# Mutating an antibody Fv against a YlxR domain-containing protein

The starting design is an antibody Fv that sits across loops and a C-terminal helix of its target, a YlxR domain-containing protein from Bacillota. All structures and binding outcomes here are computed, not measured in a laboratory.

Target sequence: MIKKEKRIPLRKCTICGEHKDKFNLIRVVKNKDEGISVDLTYKKNGRGAYICKSMECYEKAKKSSRLKNALQSNIDEKIYEKIKEIIMNS

Starting design: VH: QVQLVQSGAEVKKPGASVKVSCKASGYNFYSYNYNWVRQAPRQGLEWMGMINPYDGRTRYAQKFKDRVTMTRDTSTSTVYMELSSLRSEDTAVYYCARQSHGPIDSQSDYWGQGTLVTVSS VL: DIVMTQTPLSLSVTPGQPASISCRSSESITFLSEYNLLYWYLHKPGQPPQLLIYLASNRASGVPDRFSGSGSGTDFTLKISRVEAEDVGVYYCMQGKRGSLTFGGGTKVEIK

The two are predicted to dock like this:
């Protein structure tokens, strides 16, 4: 008998559209307490957007409104700096 | 209840390989990465590598990268560490440990009981 | 690899007295300008290692408040305000930057 295991939910990368497990993506969240932040726990409440851990997706994100539109908020440059640092340390 | 149960002690000759298992239970197998850490007699703790159970991605310590292979079996919620070309200095207790996925969650909060591997001629 | 250097190599402590263990990294282990990726473990004889402190200063669940961690960048300290018999073992610092973990050499704590 094949044992069924609950797999990690997939999320769509806001930039390239690929679906990956959420732990292989970077989550950016909008919530009342912090506004826009990078969610290092994957557990913060609020609207989330996901980005691949790749410099290609990072560069495209910086040049587009996709993250801004997904979170319906302006995105501080410090958020992009954190995304880059996570990618460089992946 | 959270458990990481490792395979039993092994005695090997130089040049052989050993494969240690670590079976997870009591939680979602995919919610953690799995580290392997060893301790040789009178030595400190030494990290060997990590495996992501979802896609099987691994990261190996430079010292072991040419001799270690980490795998998993998702149907049994088990991770494995195989060390090849064994030498007497590979005699150690080998531990598996779980680690949360976050980029700042490099700690291991639960460890297996350890597996003694003895390499002798 | 980031080298972690612990001092002293051993301590012999009268029960109830404080103990202090130093850990220094060969390069900064600060991440995102905010997190010190430094962790302390206790390895007691016959047991697997046990997490004491994460992110330099946070006590793990169930760890008594006589344990405290401090430091930033490259210099870190674990303090035990009053050493008890159950605190005997080898203490290790570990860095977690870049997903490649390295341990310090260990500090053996004994009761005299």
């Amino acid at each position: 008998m094949i044992k069924k295991e609950k797999r990690i939910p997939l999320r769509k990368c806001t930039i390239c559209g690929e679906h990956k497990d959420k732990f292989n993506l970077i989550r950016v969240v909008k919530n009342k307490d912090e506004g826009i932040s990078v969610d290092l726990t994957y557990k913060k409440n609020g609207r989330g957007a996901y980005i691949c851990k790749s410099m290609e997706c990072y560069e495209k994100a910086k040049k587009s409104s996709r993250l801004k539109n997904a979170l319906q908020s302006n995105i501080d440059e410090k958020i992009y700096e954190k995304i880059k640092e996570i990618i460089m340390n992946s | 209840q959270v458990q990481l149960v490792q395979s039993g002690a092994e005695v090997k000759k130089p040049g052989a390989s050993v494969k240690v298992s670590c079976k997870a239970s009591g939680y979602n197998f995919y919610s953690y990465n799995y580290n392997w850490v060893r301790q040789a007699p009178r030595q400190g703790l030494e990290w060997m590598g990590m495996i992501n159970p979802y896609d099987g991605r691994t990261r190996y310590a430079q010292k072991f990268k040419d001799r270690v292979t980490m795998t998993r079996d998702t149907s049994t919620s088990t991770v494995y560490m195989e060390l090849s070309s064994l030498r007497s200095e590979d005699t150690a207790v080998y531990y598996c440990a779980r680690q949360s996925h976050g980029p700042i969650d490099s700690q291991s909060d639960y460890w297996g009981q350890g597996t003694l591997v003895t390499v002798s001629s | 690899d980031i080298v972690m250097t612990q001092t002293p190599l051993s301590l012999s402590v009268t029960p109830g007295q404080p103990a202090s263990i130093s850990c220094r990294s060969s390069e900064s282990i600060t991440f995102l300008s905010e997190y010190n990726l430094l962790y302390w473990y206790l390895h007691k004889p016959g047991q697997p290692p046990q997490l004491l402190i994460y992110l330099a200063s946070n006590r793990a669940s169930g760890v008594p408040d006589r344990f405290s961690g401090s430091g930033s960048g490259t210099d870190f300290t674990l303090k035990i305000s009053r050493v008890e018999a159950e605190d005997v073992g080898v203490y290790y610092c570990m860095q977690g930057k870049r997903g490649s973990l390295t341990f310090g050499g260990g500090t053996k704590v004994e009761i005299k």

Binder residues are marked heavy or light, and numbering runs sequentially along each chain. CDR-H1 and CDR-H2 meet target R7, I8, D21 and N24, while CDR-H3 rests on target F23 and L40. CDR-L1 also reaches target L40 and lies along the helix at target K82, E85, I86 and N89.

Each variant is made from and compared with the reference, the best design so far.

## Light L32I

Q: Light L32, in CDR-L1, rests against target L40, K82, E85 and I86, and its backbone hydrogen-bonds to E85. Is L32I an upgrade?

A: No, a predicted downgrade. Isoleucine keeps those neighbours and adds target V38, but the hydrogen bond disappears and the pose shifts. Branching nearer the backbone may fit poorly here.

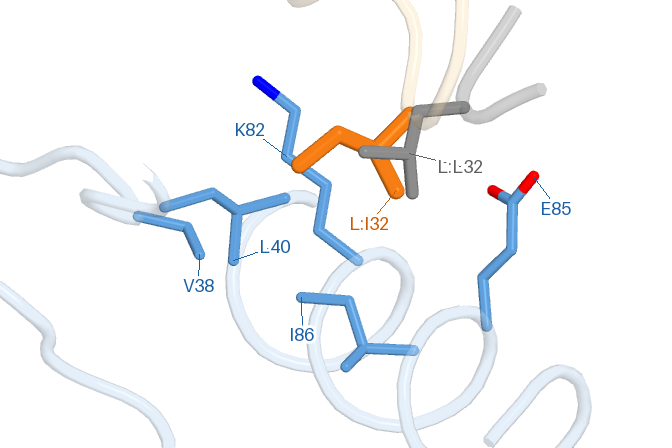
Light L32I, with the old side chain gray, the new one orange, and target V38, L40, K82, E85 and I86 blue. In every panel, a dashed line is a polar contact in that particular model; the text counts only contacts that most of the models share.

## Heavy D55S

Q: Heavy D55, in CDR-H2, hydrogen-bonds to target N24. Up, down or flat: how does D55S affect binding?

A: Down, by prediction. Serine finds no lasting contact, and the binder sits differently. It is probably too short to replace the carboxylate as a partner for the target's amide.

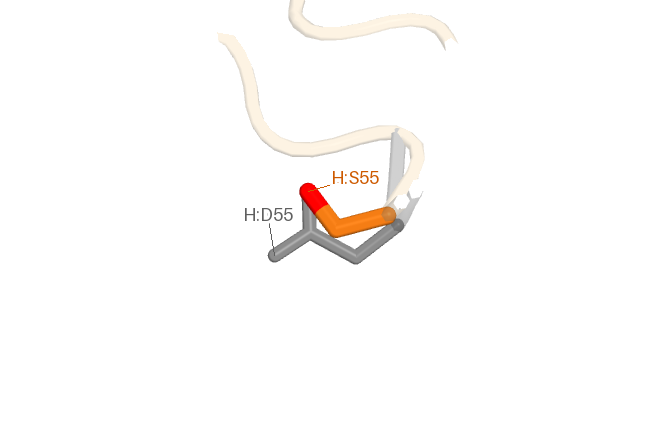
Heavy D55S, with the old binder overlaid on the new pose and no target residue near enough to draw.

## Heavy Y30H

Q: Heavy Y30, in CDR-H1, lies against target R7 and I8 and hydrogen-bonds to R7. What's Y30H likely to do to binding?

A: Likely diminish it, as modelled. Histidine has no consistent partner. The pose shifts, bringing the heavy chain's N-terminus to target I2 and E5, while heavy Y54 loses its packing against target R7 and D21. The smaller, more polar ring may cover this patch less well.

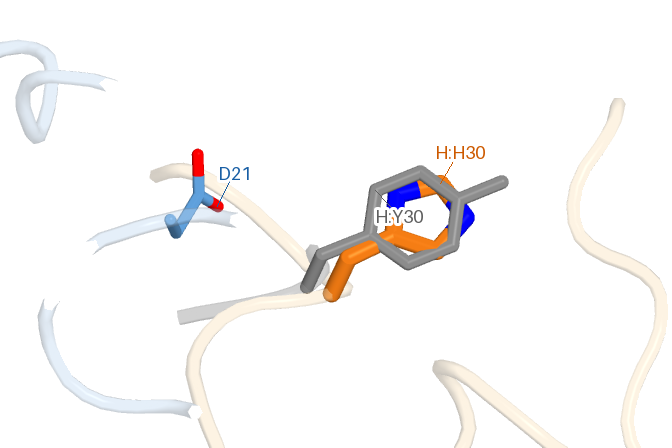
Heavy Y30H near target D21, with the old binder overlaid on the new pose.

## Light F31E

Q: Light F31, in CDR-L1, lies on target E85, I86 and N89. Quick question: does F31E make the binder bind better?

A: No, predicted binding is far worse. No reliable pose emerges, so new contacts cannot be assigned. Replacing an aromatic ring with a negative charge beside target E85 plausibly trades packing for repulsion.

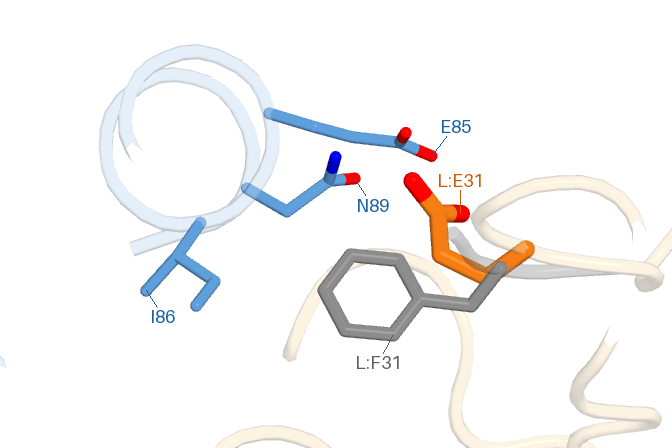
Light F31E overlaid on the earlier pose, with target E85, I86 and N89.

## Light L32W

Q: Light L32 sits among target L40, K82, E85 and I86. Is L32W an upgrade?

A: No, a computed downgrade. Tryptophan touches target V38, L40, K82 and I86 and hydrogen-bonds to E85. However, the pose shifts, and heavy Y30 and Y54 lose their packing against target R7. As with isoleucine, a different shape here seems to disturb contacts across the interface.

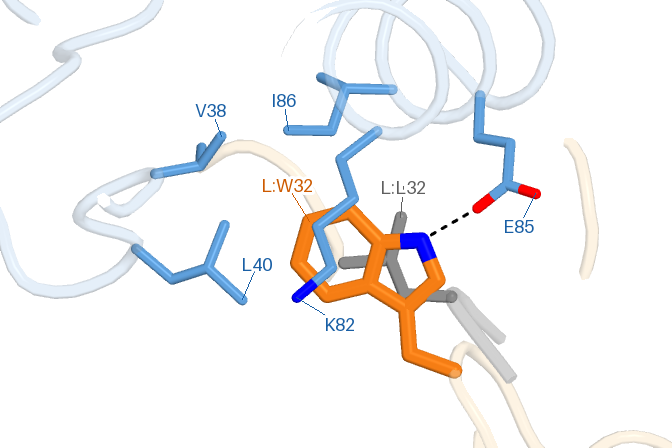
Light L32W among target V38, L40, K82, E85 and I86.

## Heavy G102L

Q: Heavy G102, in CDR-H3, only grazes target L40 and Y42. Does G102L send binding up or down, or leave it flat?

A: Up, in the prediction, and this variant becomes the reference. Leucine settles against target F23 and Y42. It probably fills space beside these aromatic rings that glycine, lacking a side chain, leaves empty.

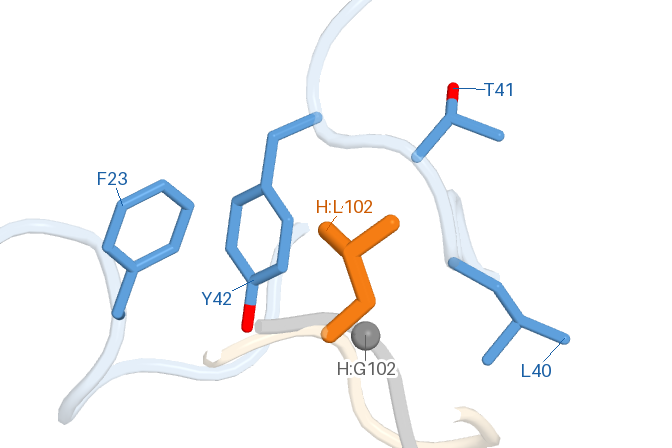
Heavy G102L with target F23, L40, T41 and Y42.

## Heavy P103A

Q: Heavy P103, next along CDR-H3, rests on target L40. What's P103A likely to do to binding?

A: It is expected to diminish it. Alanine only brushes target L40, I86 and N89. Proline's ring likely supplies both nonpolar surface and a backbone restraint that shapes the loop.

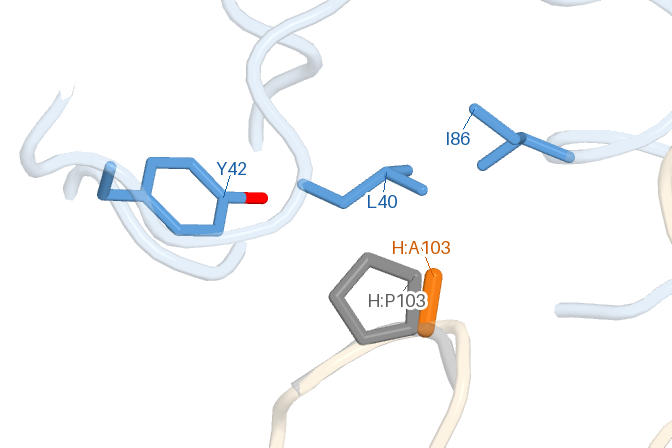
Heavy P103A with target L40, Y42 and I86.

## Light Y35L

Q: Light Y35, in CDR-L1, also leans on target L40. Does Y35L make the binder bind better?

A: No, predicted binding stays about the same, and the reference keeps tyrosine. Leucine hardly reaches target L40, while heavy Y54 picks up target K20. The tyrosine contact may be dispensable, or the new contact may offset its loss.

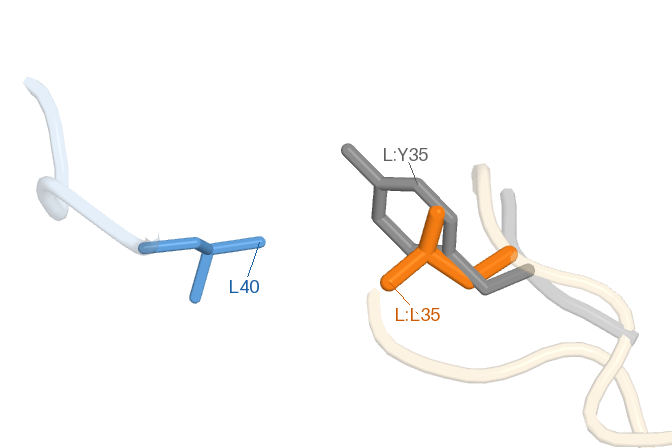
Light Y35L beside target L40.

## Heavy R57S

Q: Heavy R57, in CDR-H2, has no stable contact with the target. Is R57S an upgrade?

A: No, more of a predicted sidegrade, and it is not kept. Serine finds no partner either, which suggests that neither length nor positive charge matters much here.

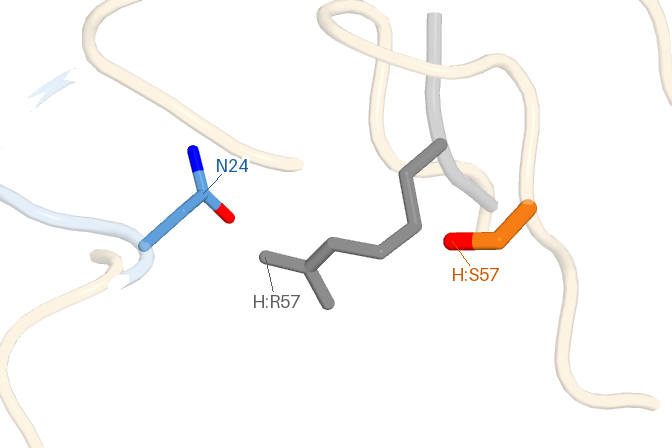
Heavy R57S with target N24.

## Heavy Y54L

Q: In the current reference, heavy Y54 of CDR-H2 lies against target D21. Up, down or flat: what does Y54L do to binding?

A: Up, as computed, so Y54L joins heavy G102L in the reference. Leucine contacts target I8, D21 and F23, and its backbone hydrogen-bonds to target R7, although a backbone bond between light G99 and target N89 is lost. A compact aliphatic side chain may nestle between the target's isoleucine and phenylalanine better than tyrosine does.

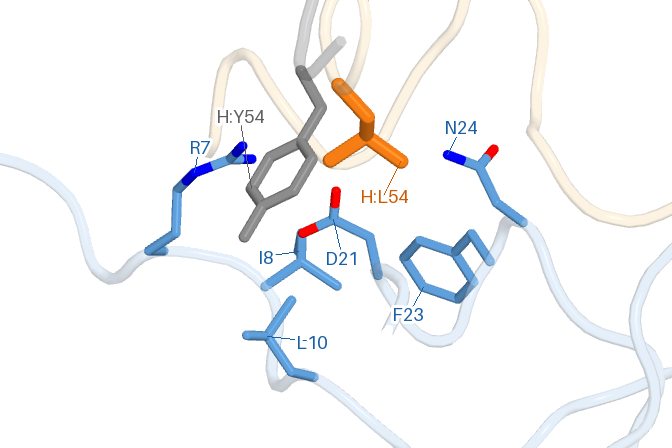
Heavy Y54L with target R7, I8, L10, D21, F23 and N24.

## Heavy P103R

Q: In this reference, heavy P103 makes no persistent target contact. What's P103R likely to do to binding?

A: Likely diminish it greatly, according to the prediction. Arginine gains no firm contact, and the binder adopts another pose. Direct contacts do not explain the loss, but proline may be holding CDR-H3 in shape.

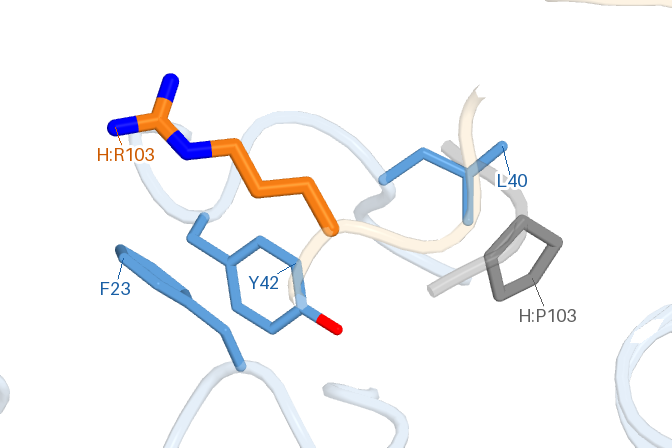
Heavy P103R with target F23, L40 and Y42, the old binder overlaid on the new pose.

## Heavy Y30T

Q: Heavy Y30 rests on target R7 and I8. Quick question: does Y30T improve binding?

A: No, modelled binding is far worse. In a shifted pose, threonine's backbone hydrogen-bonds to target N24, and heavy S31 and R57 gain hydrogen bonds too. But heavy N28 loses its bond to target K6, heavy N52 its bond to target N24, and heavy L54 its contact with target I8. Together with the histidine variant, this suggests that tyrosine's large ring helps seat the heavy chain.

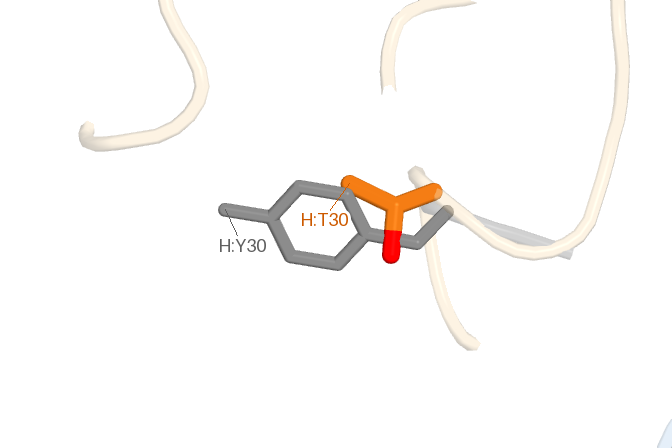
Heavy Y30T, with the old binder overlaid on the new pose and no target residue within drawing range.

## Heavy L102T

Q: Heavy L102 now lies against target Y42. Is L102T an upgrade?

A: No, a computed sidegrade, so leucine stays. Threonine hydrogen-bonds to the backbone of target L40. That bond may compensate for the lost packing, giving this position another way to engage the target.

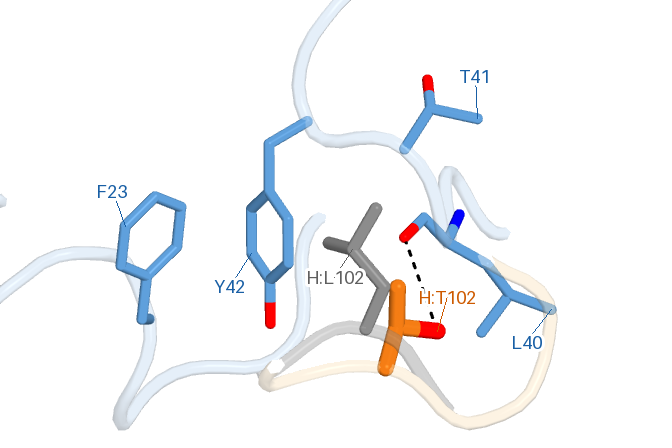
Heavy L102T with target F23, L40, T41 and Y42.

## Heavy Y27V

Q: Heavy Y27, in CDR-H1, only skims target E5. Is binding up, down or flat with Y27V?

A: Flat, by prediction, and the reference is unchanged. Valine touches target R7, and its backbone hydrogen-bonds to target E5. The pose shifts, adding contacts with target I2 and E5, but heavy Y30 and L54 leave target I8 and heavy N52 releases target N24. The gains and losses appear to cancel.

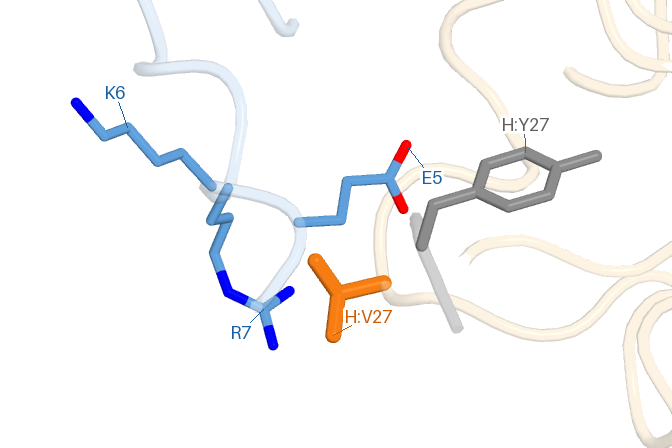
Heavy Y27V with target E5, K6 and R7, the old binder overlaid on the new pose.

## Light R98F

Q: Light R98, in CDR-L3, hydrogen-bonds through its backbone to target N89. What's R98F likely to do to binding?

A: It is predicted to enhance it, and the mutation enters the reference. Phenylalanine keeps that bond, and neighbouring light G99 regains its backbone-to-backbone bond with target N89. The ring shows no packing against the target, so the benefit may come indirectly, through the loop's shape.

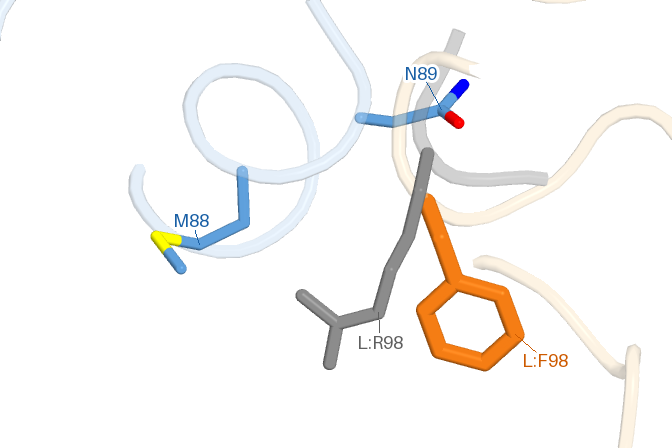
Light R98F with target M88 and N89.

## Heavy P103R with light F98 in place

Q: In the updated reference, heavy P103 again rests on target L40. Does P103R make this binder bind better?

A: No, predicted binding is again far worse. The pose changes, and arginine merely grazes target N89. A long, charged side chain probably suits neither the loop's shape nor the nonpolar surface of target L40.

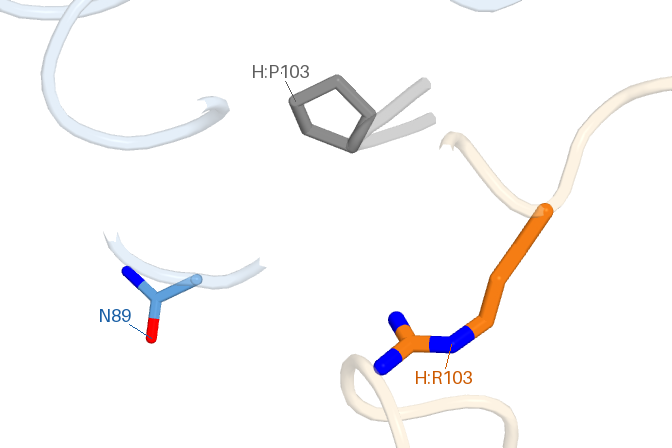
Heavy P103R with target N89, the old binder overlaid on the new pose.

## Heavy Y54L/G102L with light R98F

The best design overall carries heavy Y54L/G102L and light R98F. It is predicted to bind far better than the starting design, and its interface is modelled with confidence.

Final design: VH: QVQLVQSGAEVKKPGASVKVSCKASGYNFYSYNYNWVRQAPRQGLEWMGMINPLDGRTRYAQKFKDRVTMTRDTSTSTVYMELSSLRSEDTAVYYCARQSHLPIDSQSDYWGQGTLVTVSS VL: DIVMTQTPLSLSVTPGQPASISCRSSESITFLSEYNLLYWYLHKPGQPPQLLIYLASNRASGVPDRFSGSGSGTDFTLKISRVEAEDVGVYYCMQGKFGSLTFGGGTKVEIK

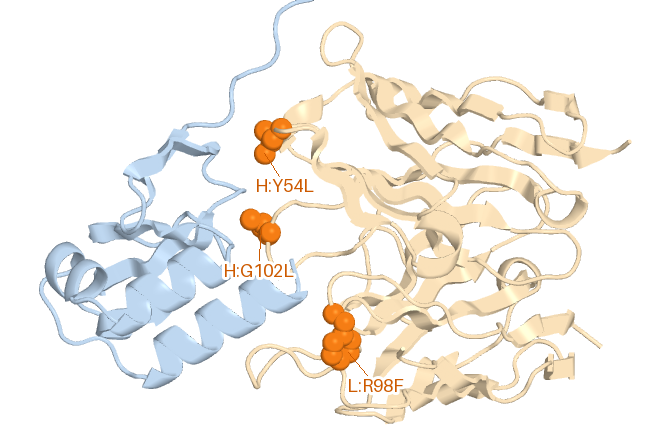
The whole final complex, with the target pale blue, the binder pale orange, and the side chains of heavy Y54L/G102L and light R98F as orange spheres.

## What this target wants from a binder

The predictions favor well-fitted nonpolar side chains over target I8, F23, L40 and Y42. On the heavy chain, that means tyrosine at 30, leucine at 54 and proline at 103, with heavy H101 and I104 adding packing that no variant tests. At heavy 102, leucine is favored over glycine, and threonine serves about as well.

Along the target's helix, the predictions favor aromatic light F31 and leucine at light 32. Phenylalanine is preferred to arginine at light 98, where the CDR-L3 backbone bonds to target N89. Among polar contacts, heavy D55 is worth keeping for target N24. Heavy N52 also bonds to target N24 and light K97 forms a salt bridge with target E85, though neither is tested.

Heavy 27, heavy 57 and light 35 each tolerate the substitution tried, without predicted gain. The computed results argue against a negative charge at light 31, beta-branching or extra bulk at light 32, smaller side chains at heavy 30 or 55, and replacing heavy P103, especially with arginine.